Side-chain swaps in a nanobody against a DUF4325 domain-containing protein

The target is a DUF4325 domain-containing protein.

Target sequence: MLKQSISVKDQFGVKHAIQATVDKHFANTQSSSNVKHITIDGEDIRPSFEMFFQSTLSGKIFKII

Starting nanobody binder, numbered sequentially along the chain: QVQLVESGGGLVQAGGSLRLSCAASERISSFDAVGWFRQAPGKEREFVAAITIKKGYPDYADSVKGRFTISRDNNKNTISLQMNSLKPEDTAVYYCAAIRVTFGRGGFEVDYHWGQGTQVTVSS

Structure prediction before any mutation:
């Protein structure tokens, strides 16, 4: 598994640079579906089926841009 | 259609305080988030503060952290913004917003419902 910095946007339009964990077997693909989870403030957040990420702590939602 | 009406704006000296209020025509508990945005002349509308409804999590833009406090009162169906230590750079029209999120292919889409705005002017 690889960690890489990616950009996400929350529901308020604010952009964040955050850490994503990706499967190294798919690291060169152009699909955001390779992301196993993102990490924000120590919380690992898995993508939903619709490819958004929702914090269980804050309820904020994020999408890869 | 939700109606949002802001109040509490005005002219204040730098270092002063104002409290904005927003009255909603529908229960704020029916939204995904509620909050405040602002727009200064010649600039894009920017995020100030919001509360996620389900978790009640307050979030703030970096430029206002420690000076502004957002709160809600579901019984009065209002959202408030306490603004302390105001700076001339805080001068803007402040808009109340109610946010509904739709999920689908590509993640989510945000539907913003805006008030008419209230002017805040901070003099030096």
């Amino acid at each position: 598994m690889l960690k890489q910095s990616i950009s996400v946007k929350d529901q308020f339009g604010v952009k964040h640079a955050i850490q994503a964990t990706v499967d190294k077997h798919f690291a060169n693909t152009q699909s955001s579906s390779n992301v196993k989870h993102i990490t924000i403030d120590g919380e690992d957040i898995r993508p939903s089926f619709e490819m958004f990420f929702q914090s269980t702590l804050s309820g904020k939602i994020f999408k890869i841009i | 259609q939700v109606q949002l009406v802001e109040s509490g704006g005005g002219l204040v000296q730098a270092g002063g305080s104002l409290r904005l209020s927003c009255a909603a025509s529908e229960r704020i508990s029916s939204f995904d988030a509620v909050g405040w945005f602002r727009q200064a002349p010649g600039k894009e509308r920017e995020f100030v503060a919001a509360i996620t409804i389900k978790k009640g999590y307050p979030d703030y833009a970096d430029s206002v952290k420690g000076r502004f406090t957002i709160s809600r009162d579901n019984n009065k169906n209002t959202i408030s913004l306490q603004m302390n230590s105001l700076k001339p750079e805080d001068t803007a029209v402040y808009y109340c917003a109610a946010i509904r999120v739709t999920f689908g292919r590509g993640g989510f889409e945000v539907d913003y419902h805006w008030g008419q705005g209230t002017q805040v002017t901070v003099s030096s």

All structures and binding effects described here are inferred by computation, not measured.

Problem: Trial 1 swaps binder aspartate 59 to tyrosine in CDR2 and tyrosine 112 to aspartate in CDR3. What is the expected affinity change against the reference, the best design so far, which is initially the starting nanobody?

Solution: A predicted decrease. In the reference, binder Asp59 forms a salt bridge with target Lys60, and Tyr112 hydrogen-bonds to the backbone of target Gln11. Losing either could matter, but the variant cannot be placed reliably on the target.

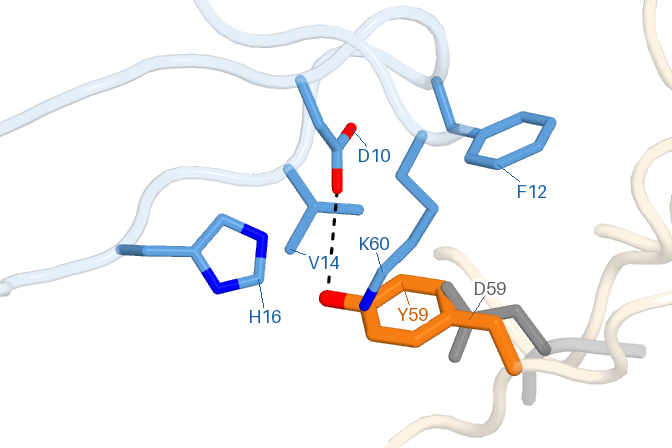
Aspartate 59 to tyrosine, with the old side chain gray, the new one orange, and target residues including Asp10, Phe12 and Lys60 blue. Throughout, dashed lines are the polar contacts of just the one model drawn; the text goes by what most predictions agree on, which may be fewer bonds.

Problem: Trial 2 swaps binder tyrosine 112 to lysine. Would predicted binding suffer?

Solution: Yes, it would, so the reference stays. The loss of tyrosine's hydrogen bond to target Gln11 is a plausible cause, although the lysine's own contacts are uncertain.

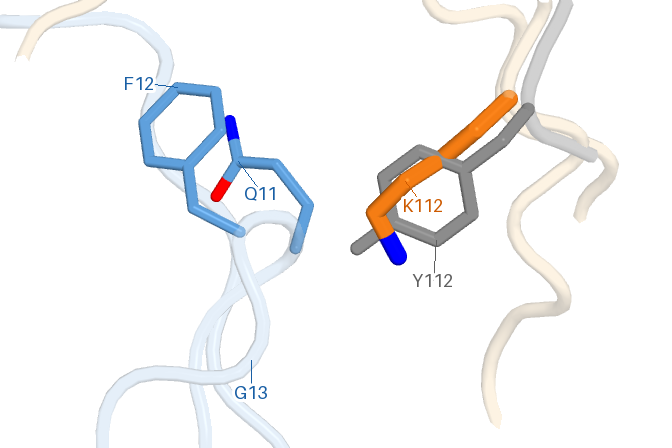
Tyrosine 112 to lysine, with target Gln11, Phe12 and Gly13.

Problem: Trial 3 swaps binder glycine 106 to tryptophan and valine 110 to isoleucine, both in CDR3. Is the variant expected to keep, gain or lose binding?

Solution: It is likely to lose binding. In the reference, Gly106 grazes target Glu50 and Val110 rests against target Gln11. Extra bulk may crowd the loop, but no dependable model of the complex shows which swap is responsible.

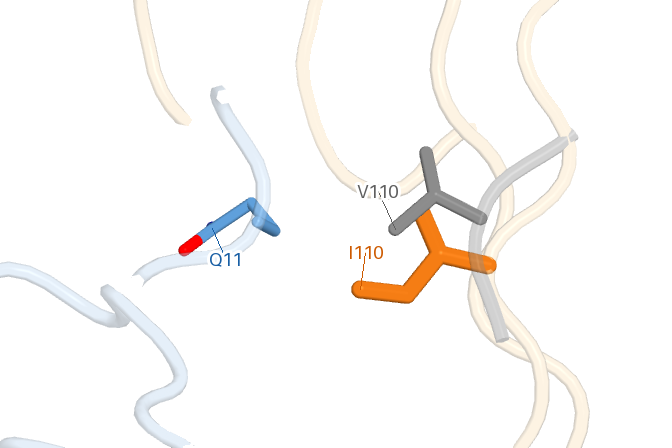
Valine 110 to isoleucine, with target Gln11.

Problem: Trial 4 swaps binder tyrosine 57 to glutamate in CDR2 and tyrosine 112 to glutamate. True or false: the variant is predicted to bind less tightly than the reference.

Solution: True, it is predicted to bind far less tightly. Tyr57 lies against target Ser58 and Lys60, while Tyr112 bonds to target Gln11. Glutamates offer less packing surface and are costly to bury, which may explain the drop, though their placement is unresolved.

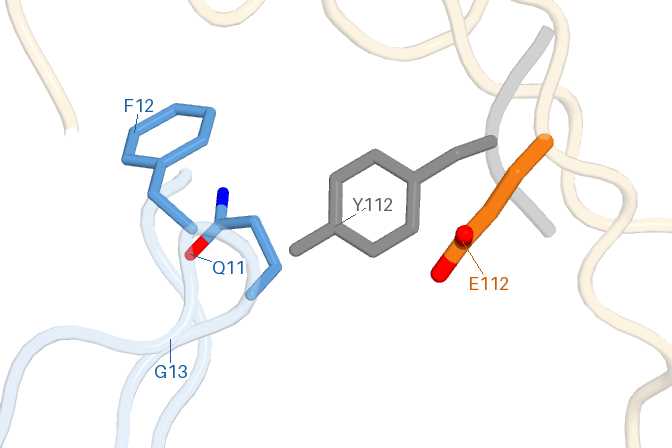
Tyrosine 112 to glutamate, overlaid on the reference pose, with target Gln11, Phe12 and Gly13.

Problem: Trial 5 swaps binder isoleucine 99 to histidine and glycine 106 to leucine, both in CDR3. Label the predicted effect on binding as gain, loss or neutral.

Solution: A large predicted loss. Ile99 gives target Phe12 a nonpolar surface to rest on, and Gly106 skims target Glu50. Histidine may be too polar or leucine too bulky, but the modelled complex is too uncertain to say.

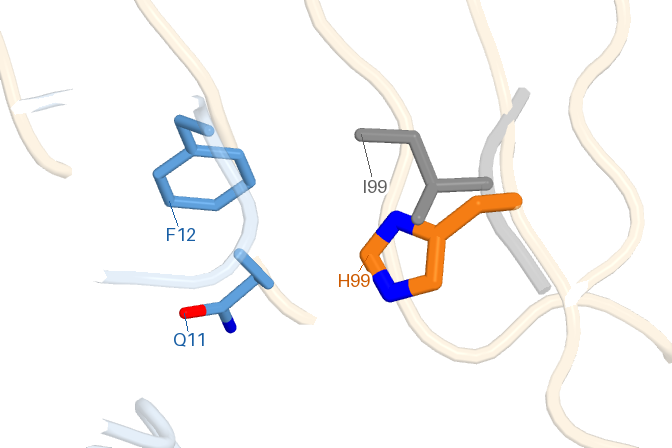
Isoleucine 99 to histidine, overlaid on the reference pose, with target Gln11 and Phe12.

Problem: Trial 6 swaps binder valine 101 to leucine in CDR3. How does this rate for predicted binding?

Solution: Neutral, most likely, and the reference stays. Valine contacts target Ile61, whereas the longer leucine meets target Gln11. Binder Glu109 gains a salt bridge to target Lys63, and binder Thr52 and Asp59 reach target Phe12, but hydrogen bonds to target Thr56 and Gln11 disappear. The gains and losses appear to cancel.

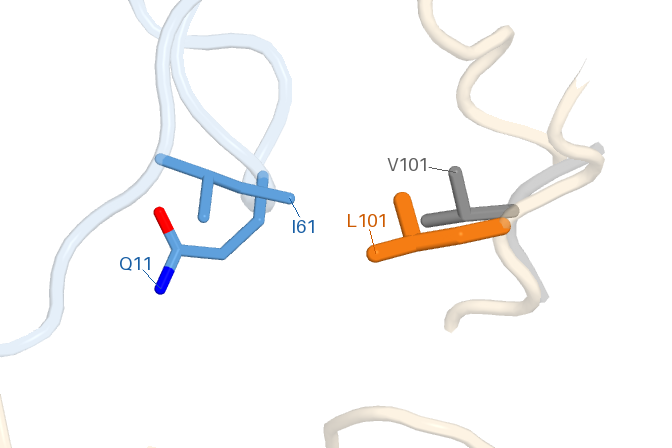
Valine 101 to leucine, with the reference overlaid on the new pose beside target Gln11 and Ile61.

Problem: Trial 7 swaps binder alanine 33 to glutamine in CDR1 and glycine 107 to leucine in CDR3. What is the expected affinity change?

Solution: A large predicted decrease. Ala33 sits against target Phe12, and Gly107 shares a backbone hydrogen bond with target Glu50. Either spot may lack room for a larger residue, though the variant has no trustworthy bound structure to confirm this.

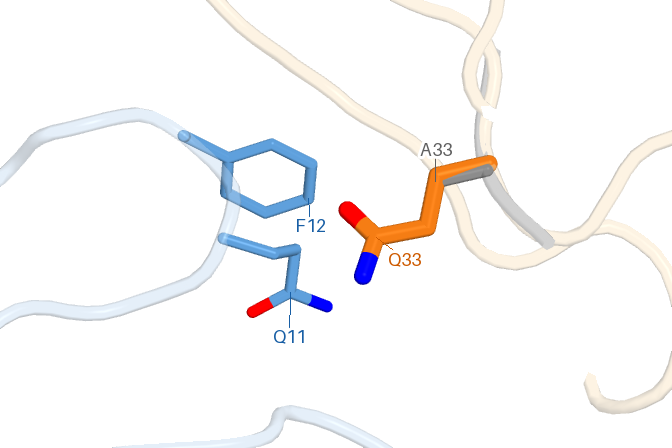
Alanine 33 to glutamine, overlaid on the reference pose, with target Gln11 and Phe12.

Problem: Trial 8 swaps binder alanine 50 to proline in CDR2 and tyrosine 112 to arginine. Would predicted binding suffer?

Solution: Yes, severely. In the reference, Ala50 touches target Phe12 and Tyr112 bonds to target Gln11. Proline could distort the binder's backbone beside that phenylalanine, and arginine may fail to replace the bond. The new contacts cannot be assigned reliably.

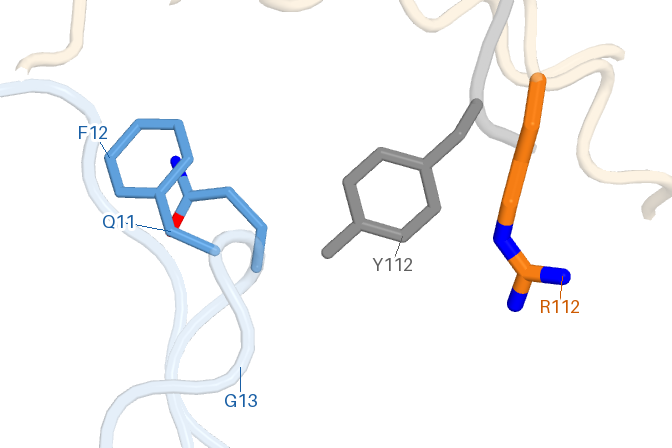
Tyrosine 112 to arginine, overlaid on the reference pose, with target Gln11, Phe12 and Gly13.

Problem: Trial 9 swaps binder threonine 52 to isoleucine in CDR2 and tyrosine 112 to lysine. Is the variant expected to keep, gain or lose binding?

Solution: It is likely to gain binding, and it becomes the reference with both swaps. Thr52 hydrogen-bonds to the backbone of target Ser58, whereas Ile52 nestles against target Phe12, Gly59 and Lys60. Binder Asp59 now meets target Phe12 too. Lys112 gives up tyrosine's hydrogen bond and only brushes target Gln11 and Phe12. Since the lysine alone is unfavorable in trial 2, isoleucine probably supplies the gain by adding nonpolar cover around the target's aromatic ring.

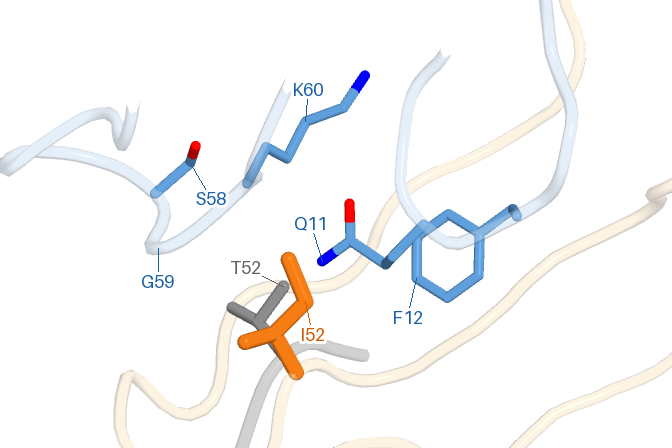
Threonine 52 to isoleucine, with target Phe12, Ser58, Gly59 and Lys60.

Problem: Trial 10 swaps binder phenylalanine 108 to arginine and valine 110 to serine, both in CDR3. True or false: the variant is predicted to bind less tightly than the reference.

Solution: True, and by a wide predicted margin. Phe108 lies among target Asp10, Gln11, Phe52, Ile61, Phe62 and Lys63, with a backbone hydrogen bond to that lysine, while Val110 contacts target Gln11. Charged and polar replacements probably suit this partly hydrophobic patch poorly, although no reliable bound arrangement emerges.

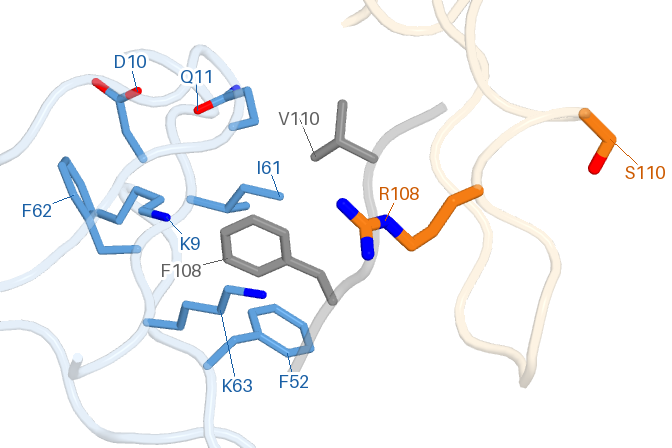
Phenylalanine 108 to arginine and valine 110 to serine, overlaid on the reference pose, with target Gln11, Phe52, Ile61 and Lys63.

Problem: Trial 11 swaps binder arginine 100 to asparagine and glycine 104 to valine, both in CDR3. Label the predicted effect on binding as gain, loss or neutral.

Solution: A predicted gain, and both swaps enter the reference. Direct contacts do not explain it: before and after, position 100 has no stable partner on the target and position 104 only grazes target Glu50. Binder Gly106, however, gains a backbone hydrogen bond with that glutamate, while binder Phe103 leaves target Ile61. One or both swaps may reshape the loop.

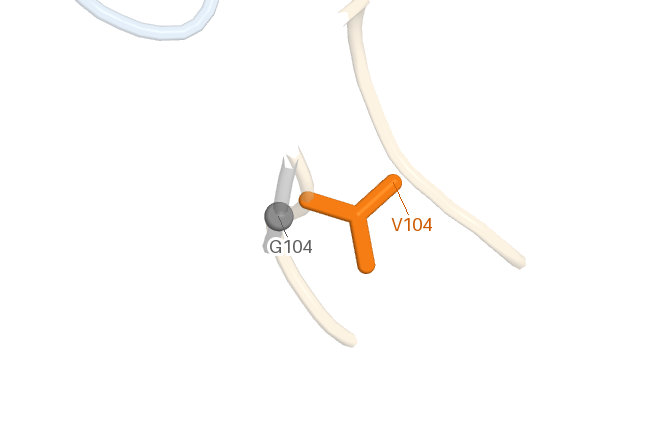
Glycine 104 to valine, with no target residue near enough to draw.

Problem: Trial 12 swaps binder glycine 106 to asparagine and glycine 107 to phenylalanine. How does this rate for predicted binding?

Solution: Very harmful, most likely. Both glycines bond backbone to backbone with target Glu50. Their replacements make only glancing contact, Asn106 with target Phe49, Glu50 and Met51, and Phe107 with target Phe52. Binder Phe108 also loses its hydrogen bond to target Lys63. Glycine's small size and flexibility may be what lets the backbones pair.

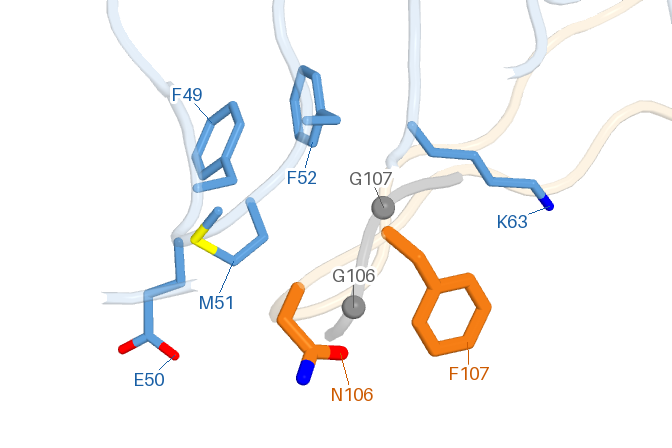
Glycine 106 to asparagine and glycine 107 to phenylalanine, with target Phe49, Glu50, Met51 and Phe52.

Problem: Trial 13 swaps binder alanine 33 to threonine. What is the expected affinity change?

Solution: A large predicted decrease. Both residues contact target Phe12, and the small shifts elsewhere do not explain the drop. Together with trial 7, the result suggests that a larger, more polar side chain fits poorly beside this ring.

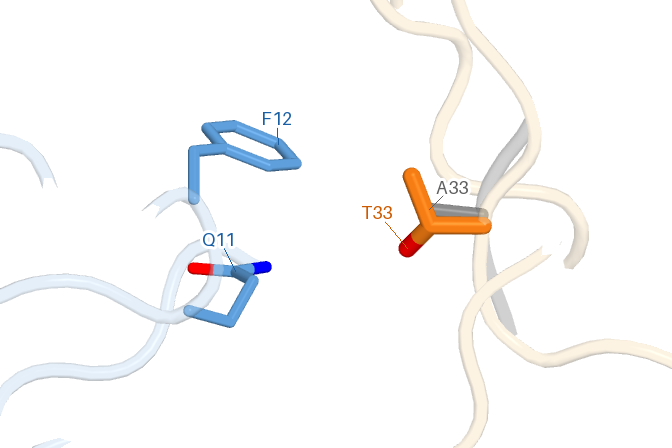
Alanine 33 to threonine, with target Gln11 and Phe12.

Problem: Trial 14 swaps binder valine 104 to isoleucine and valine 110 to tryptophan. Would predicted binding suffer?

Solution: Yes, greatly. Position 104 loses its faint contact with target Glu50. Where Val110 meets only target Gln11, tryptophan also spreads over target Lys9, Asp10, Ile61 and Lys63. Yet binder Asp59 no longer lies snugly against target Phe12 and Lys60, so added bulk in one place may unsettle the fit in another.

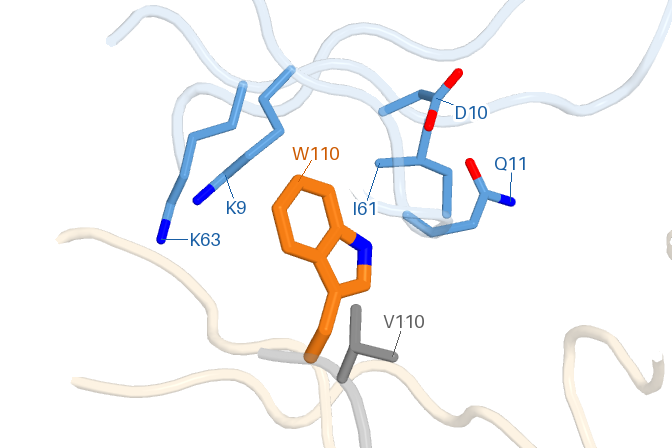
Valine 110 to tryptophan, with target Lys9, Asp10, Gln11, Ile61 and Lys63.

Problem: Trial 15 swaps binder arginine 105 to lysine in CDR3. Is the variant expected to keep, gain or lose binding?

Solution: It is likely to keep it, and the reference retains arginine. Both side chains are positive and only skim target Glu50, so the interface probably changes little.

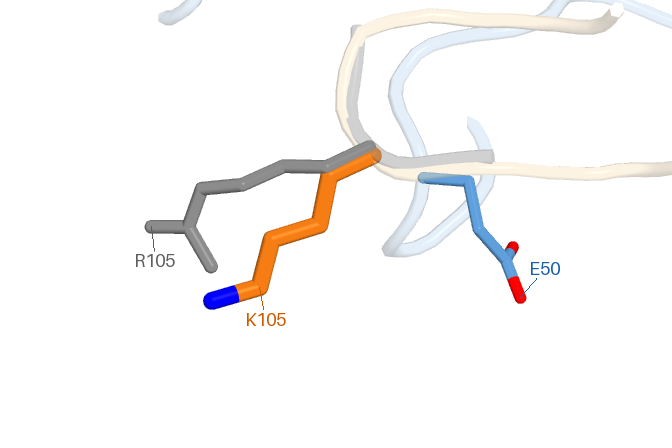
Arginine 105 to lysine, with target Glu50.

Problem: Trial 16 swaps binder arginine 105 to methionine and phenylalanine 108 to leucine. True or false: the variant is predicted to bind less tightly than the reference.

Solution: True, computed binding is much weaker. Met105 still grazes target Glu50 but carries no charge. Of the phenylalanine's broad contacts, Leu108 keeps only target Phe52 and Ile61, and binder Gly106 and Gly107 lose their bonds to target Glu50. The ring may anchor the whole loop, though neither swap is tested alone.

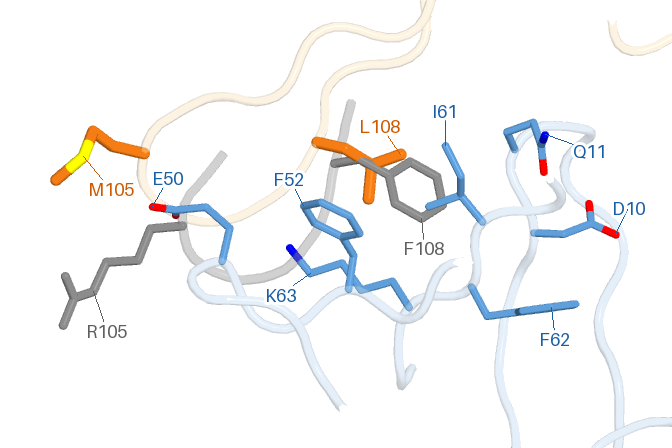
Phenylalanine 108 to leucine and arginine 105 to methionine, with target Glu50, Phe52, Ile61 and Lys63.

Problem: Trial 17 swaps binder phenylalanine 103 to proline in CDR3. Label the predicted effect on binding as gain, loss or neutral.

Solution: A predicted gain, and the variant becomes the reference. Proline keeps the contact with target Phe52 and adds target Glu50, while binder Val101 now also reaches target Gln11. Proline's rigid ring may steady the loop in its bound shape.

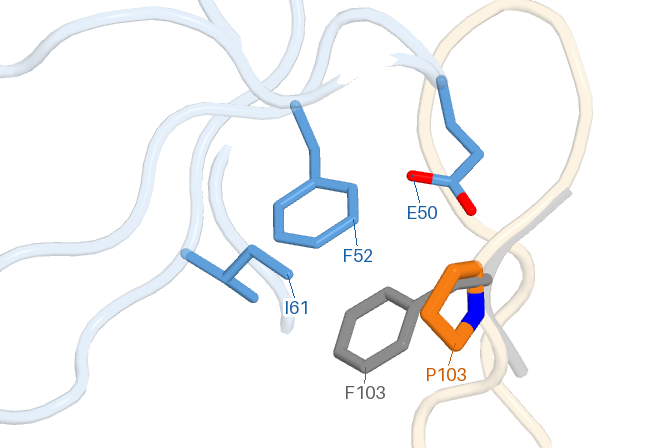
Phenylalanine 103 to proline, with target Glu50, Phe52 and Ile61.

The best design overall carries threonine 52 to isoleucine, arginine 100 to asparagine, phenylalanine 103 to proline, glycine 104 to valine and tyrosine 112 to lysine. It is predicted to bind far better than the starting nanobody, and its interface is modelled with confidence.

Final sequence: QVQLVESGGGLVQAGGSLRLSCAASERISSFDAVGWFRQAPGKEREFVAAIIIKKGYPDYADSVKGRFTISRDNNKNTISLQMNSLKPEDTAVYYCAAINVTPVRGGFEVDKHWGQGTQVTVSS

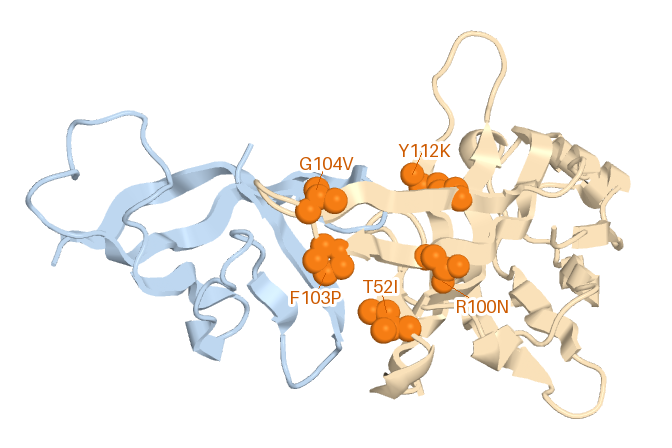
The whole final complex, with the target pale blue, the binder pale orange and the side chains that differ from the start as orange spheres.

The predictions favor a nonpolar enclosure for target Phe12, built from small binder residues Ala33 and Ala50, framework aromatics Phe37 and Phe47, and aliphatic Ile52 and Ile99. Beside it, binder Lys55 bonds to the backbone of target Thr56, while binder Tyr57 and Asp59 meet target Lys60 with a ring and an opposite charge.

In the binder's CDR3, they favor aromatic Phe108 across the patch around target Phe52 and Ile61, glycines at 106 and 107 for backbone pairing with target Glu50, proline at 103, and modest aliphatic side chains at 101 and 110. Asn100 and Val104 are supported only as a pair, and Lys112 shows no benefit of its own.

The predictions disfavor a larger, polar residue at binder position 33. On the less direct evidence of paired swaps, they also argue against proline at 50, glutamate at 57, histidine at 99, replacing the glycines at 106 and 107, removing the ring at 108 and adding bulk at 110.